Designing a minibinder for a Naegleria nucleoid-associated protein

Target sequence: MFNPGNLSKYLHLFQTSRMGKIGEKLTALRGHGEAGGLVRVTMTGLGKIEKLELDDKLSGKSLETIEDLVVSACNLAKDDLERQTTEEMMKLRSDPELLALFSQMFKKPGENY

Starting binder: MKKKKIIKFLSPEERIELLEYYIKKMDEQLEDLEEIKKDLKEEIKELKKKGKKDDEEFEELIELLNEVQDEIYILKRIHKALKKVLKEEEKD

Here is the predicted structure of the unmutated complex.
Amino acid sequence: MFNPGNLSKYLHLFQTSRMGKIGEKLTALRGHGEAGGLVRVTMTGLGKIEKLELDDKLSGKSLETIEDLVVSACNLAKDDLERQTTEEMMKLRSDPELLALFSQMFKKPGENY
Amino acid sequence: MKKKKIIKFLSPEERIELLEYYIKKMDEQLEDLEEIKKDLKEEIKELKKKGKKDDEEFEELIELLNEVQDEIYILKRIHKALKKVLKEEEKD
């Protein structure tokens, strides 16, 4: 049963859970995958396939081969996105602006910025 | 020139503790978001059963569900990446 008070609760909880600028940075990234030189996939920072490019040479390949190449390219695009995300988070080791963003999101008791 | 290197003033043990804290807080945040997602799906399902899928309120709930799902995805990416950063800190 829908309850207007529940919607307000959900909106409040959601807005306090958002990653803000960190989320914006990661959403702007693009993951790229290529398989066999014949299939290229571009994945958005939200994990959605933005572009699929198929080389004309695929017309001579079996359906199973094409399917395998597409799956491989998609997985490689996801791996690339994960690699870039890790590189961004490694900056916590040396980037005070990134640390400040995390500290604002996850304020420890008694911690000041 | 004075650099903003606050985290480098922490000991290796303090950096590990901070990363563990962030990972823990992200686990908690993900649990909250998953509960919100579940509740939103149930509310949307109930509105469909009442034939209200064309209402502006229904559309708002769908949009909110999509935003929550996107946030969960982003948080899971960060969470996984922080675990890798923690692994690297433990090796240093």

All structures and effects on binding here are computed predictions, not measurements.

1. Problem: The template, meaning the best design so far, is initially the starting binder. Its E71, in helix 2, rests against target F14. How would you describe the impact of E71Q on binding? Solution: Negative, the prediction says. Q71 touches target F14 and M19, but the binder repositions and its I7 leaves target L99. Removing the negative charge may unsettle the fit.

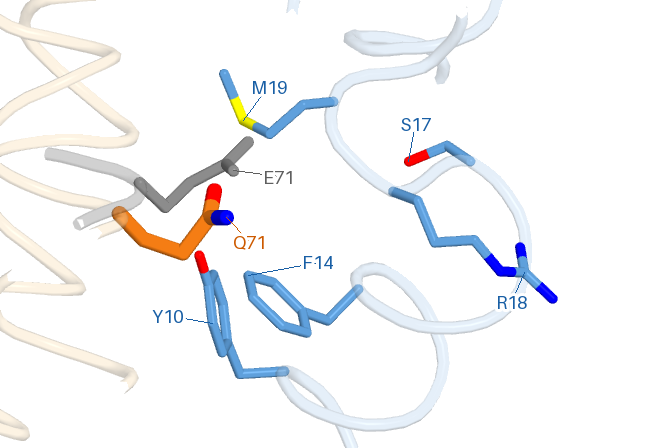
E71Q near target F14, R18 and M19, with the old side chain gray, the new one orange and target residues blue. Dashes in these pictures mark polar contacts in a single prediction; only those that persist from model to model count as bonds in the text.

2. Problem: Binder D70, in helix 2, touches target L46 and forms a salt bridge with K48. Does the binder attach better after D70E? Solution: No, it is predicted to attach about as before. The longer glutamate keeps L46 but loses the bridge. New contacts elsewhere, with target F2 and Y10, may compensate.

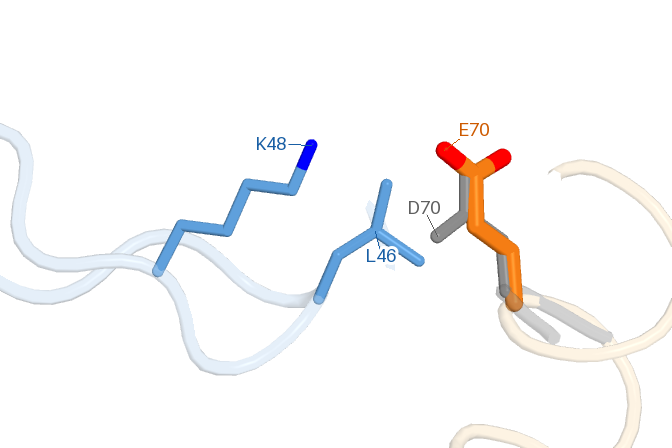
D70E beside target L46 and K48.

3. Problem: Binder K84, in helix 2, lies against target T86. Does K84Q strengthen or weaken the complex? Solution: Neither, as modelled. Glutamine also reaches T86, suggesting that this contact needs no positive charge.

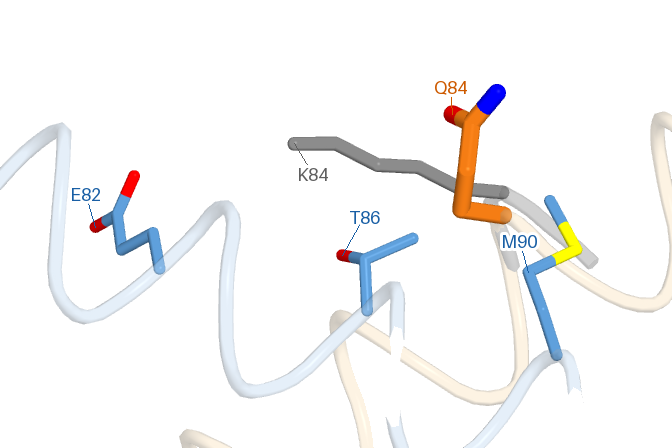
K84Q with target E82, T86 and M90.

4. Problem: Binder K4, in the N-terminal loop, touches target P96. Can K4A be regarded as beneficial for engaging the target? Solution: No, it is predicted to be inconsequential. Alanine makes no lasting contact, while binder leucines elsewhere reach target Y10 and L99. The P96 contact seems expendable.

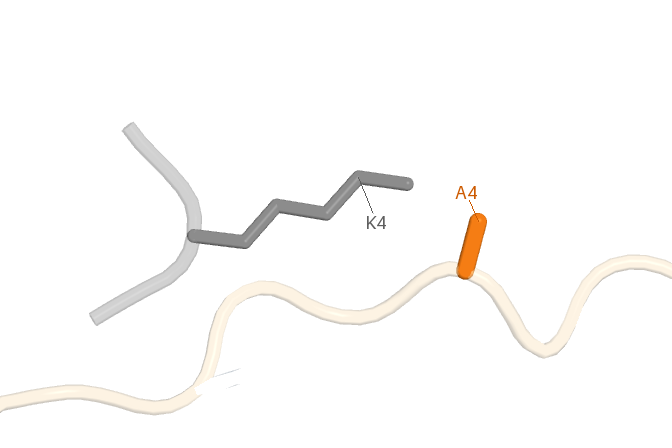
K4A, with the old binder overlaid on the new pose and no target residue near enough to draw.

5. Problem: Binder Q29, in helix 1, meets target F106. Is Q29Y likely to make the binder stickier? Solution: No, it is predicted to be less sticky, so the edit is dropped. Tyrosine keeps F106 and adds target L13, which leaves the decline unexplained.

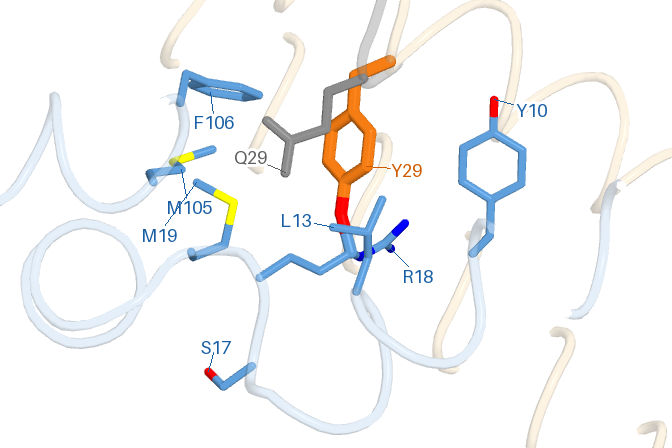
Q29Y among target L13, M105 and F106.

6. Problem: Binder E43, in helix 1, only grazes target N3. True or false: the E43H variant would outperform the template in binding. Solution: True, by prediction, and it becomes the template. Histidine settles against target Y10, where a largely neutral ring plausibly fits better than a carboxylate. Elsewhere, binder M26, L33 and L40 gain target F102, F14 and Y10 respectively, although binder I7 loses target L99.

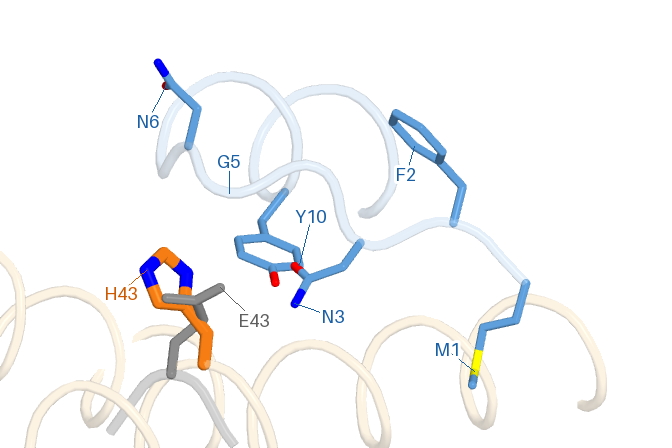
E43H near target F2, N3 and Y10.

7. Problem: In this template, binder E71 touches target F14 and R18 and hydrogen-bonds to the backbone of M19. How would you describe the impact of E71F? Solution: Negative for predicted binding. The ring contacts target Y10, L11 and F14, but gives up R18 and the hydrogen bond, and the binder sits differently. Glutamine and phenylalanine both lack glutamate's charge, which probably suits the nearby arginine.

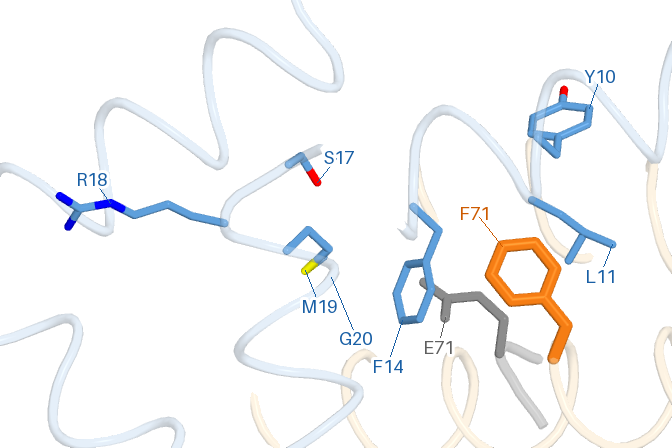
E71F with target Y10, L11, F14, R18 and M19.

8. Problem: Binder V68, in helix 2, leans on target F14. Does the binder attach better after V68F? Solution: No, computed attachment is much the same. Phenylalanine spreads across target Y10, L13 and F14, but binder L33 loses F14 and binder H43 trades Y10 for N6. The larger side chain seems merely to redistribute contacts.

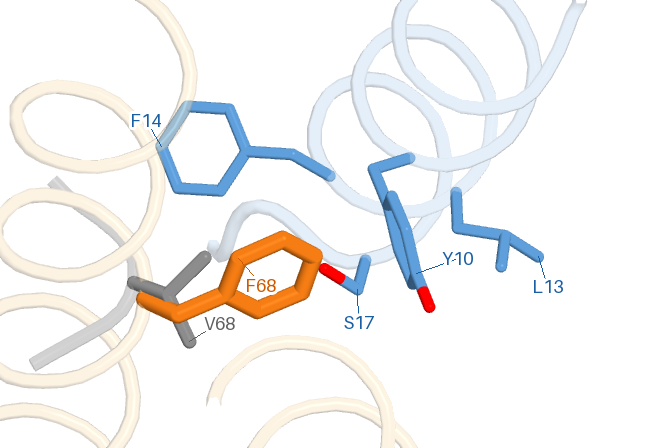
V68F beside target Y10, L13 and F14.

9. Problem: Binder Y73, in helix 2, covers target L46 and G47. Does Y73D strengthen or weaken the complex? Solution: It weakens the modelled complex greatly. Aspartate hardly reaches L46, and some distant contacts lapse too. A short, charged side chain probably cannot replace a broad ring over this nonpolar loop surface.

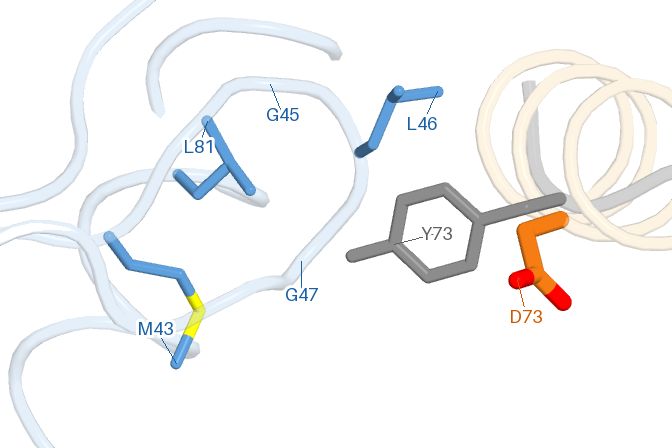
Y73D at target G45, L46 and G47.

10. Problem: Binder D39, in helix 1, touches target Y10. Can D39K be regarded as beneficial? Solution: No, it is detrimental to predicted binding. Lysine retains Y10 but brings its positive charge near target K9, so repulsion is a likely cause.

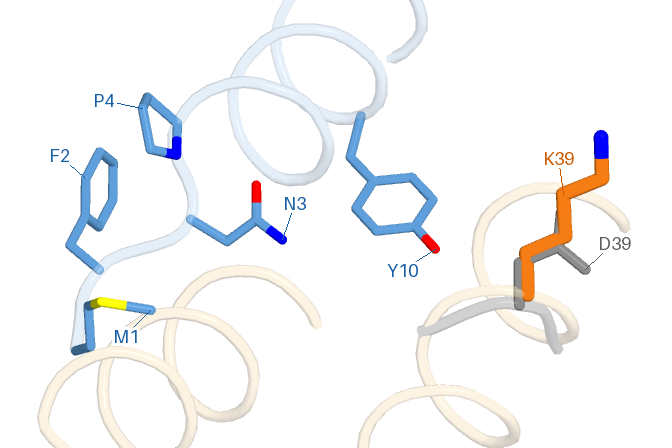
D39K near target F2, N3 and Y10.

11. Problem: Binder R77, in helix 2, hydrogen-bonds to target T85 and the backbones of L26 and G45, while lying along L81 and T85. Is R77S likely to make the binder stickier? Solution: No, predicted stickiness is essentially unchanged, and the template keeps arginine. Serine only brushes T85, so the contacts do not explain the tie. Perhaps the cost of stripping water from arginine offsets its bonds.

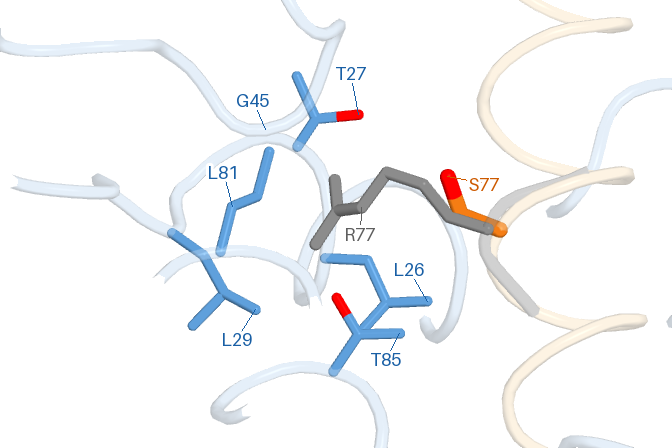
R77S with target L26, G45, L81 and T85.

12. Problem: Binder I36, in helix 1, contacts target L13. True or false: the I36W variant would outperform the template. Solution: False, it is expected to bind less well. Tryptophan meets target L7 and Y10 instead, while binder L33 loses target F14 and S17, and binder D39 loses Y10. Despite gains elsewhere, the bulky ring may disturb its neighbors' packing.

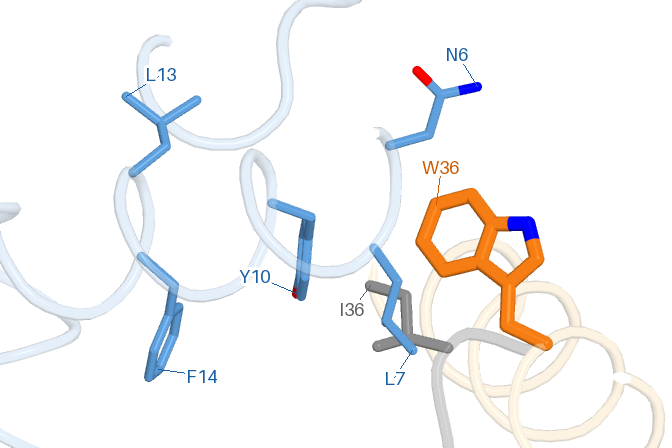
I36W among target L7, Y10 and L13.

13. Problem: Binder V85, in helix 2, nestles against target M89 and M90. How would you describe the impact of V85A? Solution: Strongly negative for predicted binding. Alanine scarcely reaches either methionine, probably leaving a gap in the hydrophobic packing that valine's branches provide.

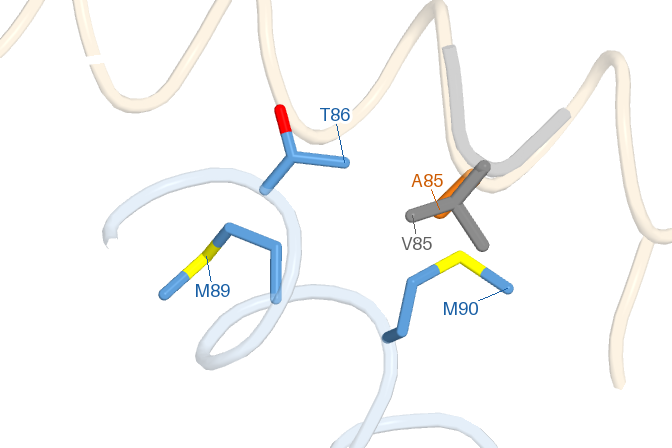
V85A beside target T86, M89 and M90.

14. Problem: Binder E89, at the end of helix 2, lies against target R93 and forms a salt bridge with it. Does the binder attach better after E89Q? Solution: No, it is predicted to attach less well. Glutamine still touches R93 and hydrogen-bonds to it, so the missing charge attraction is the likely cost.

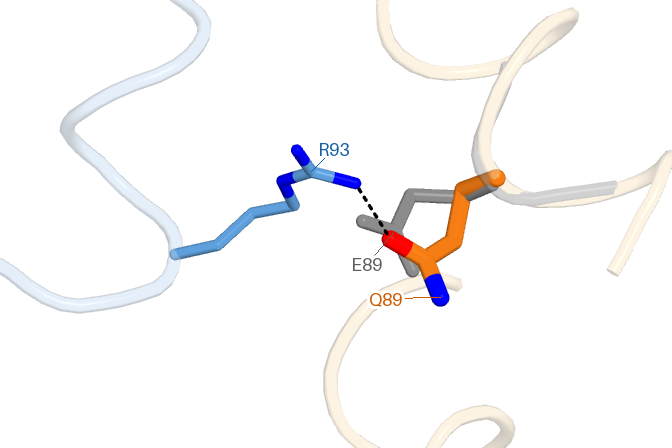
E89Q with target R93.

15. Problem: Binder L18, in helix 1, makes glancing contact with target L99. Does L18F strengthen or weaken the complex? Solution: It weakens it, by computation. The ring engages target L99 and F102, and binder L10 also reaches L99. These gains do not account for the outcome.

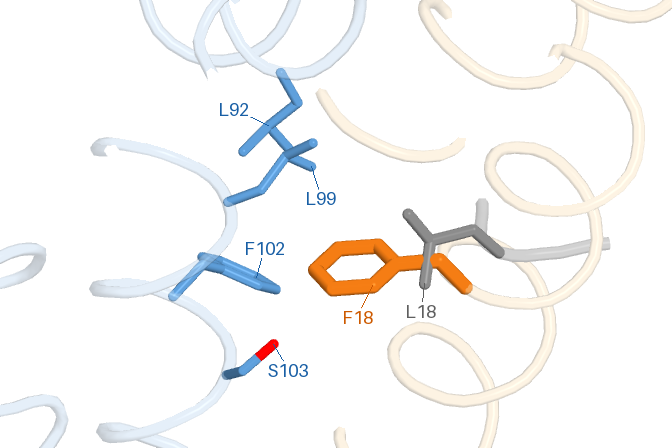
L18F near target L99, F102 and S103.

16. Problem: Binder I74, in helix 2, sits against target L26 and L46. Can I74F be regarded as beneficial? Solution: Yes, it benefits predicted binding and is kept. Phenylalanine retains both leucines and adds target R18, T27 and M105, apparently filling a largely nonpolar hollow more completely. Binder L18 and Y22 also engage target L99, Y22 with a hydrogen bond to its backbone, though helix 1 loses some contacts with target Y10, L13 and S17.

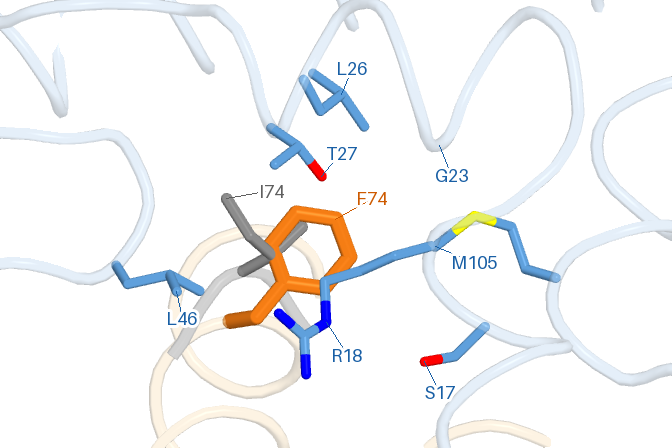
I74F among target R18, L26, T27, L46 and M105.

The best design overall carries E43H and I74F, and is predicted to bind far better than the starting binder, with a confidently modelled interface.

Final binder: MKKKKIIKFLSPEERIELLEYYIKKMDEQLEDLEEIKKDLKEHIKELKKKGKKDDEEFEELIELLNEVQDEIYFLKRIHKALKKVLKEEEKD

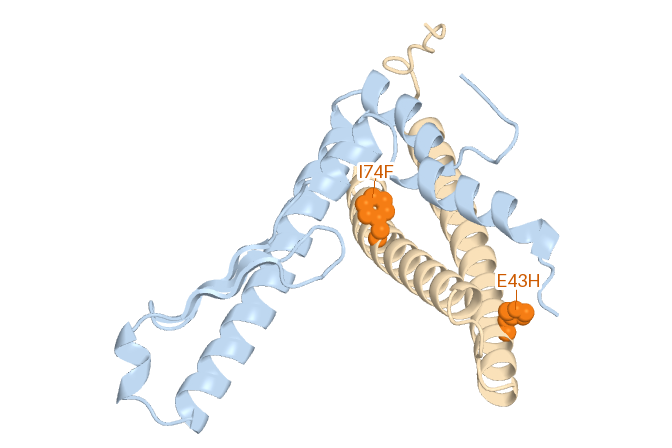
The final complex, with the target pale blue, the binder pale orange and side chains that differ from the start as orange spheres.

The predictions favor nonpolar coverage along binder helix 2: a broad ring at 73 over target L46 and G47, phenylalanine at 74 between target L26, L46 and M105, and a hydrophobic side chain larger than alanine at 85 against target M89 and M90. They also favor glutamates at binder 71 and 89, which pair with target R18 and R93 in the final model. In helix 1, they prefer histidine to glutamate at 43, facing the target's N-terminal aromatics, first Y10 and finally F2. Binder Y22, K25 and M26 cover target F106, but their contribution is untested.

The predictions disfavor a positive charge at binder 39, near target K9, and large aromatics at binder 18, 29, 36 and 71. The edits at binder 4, 68, 70, 77 and 84 make little computed difference, so contacts alone are a poor guide to which side chains matter.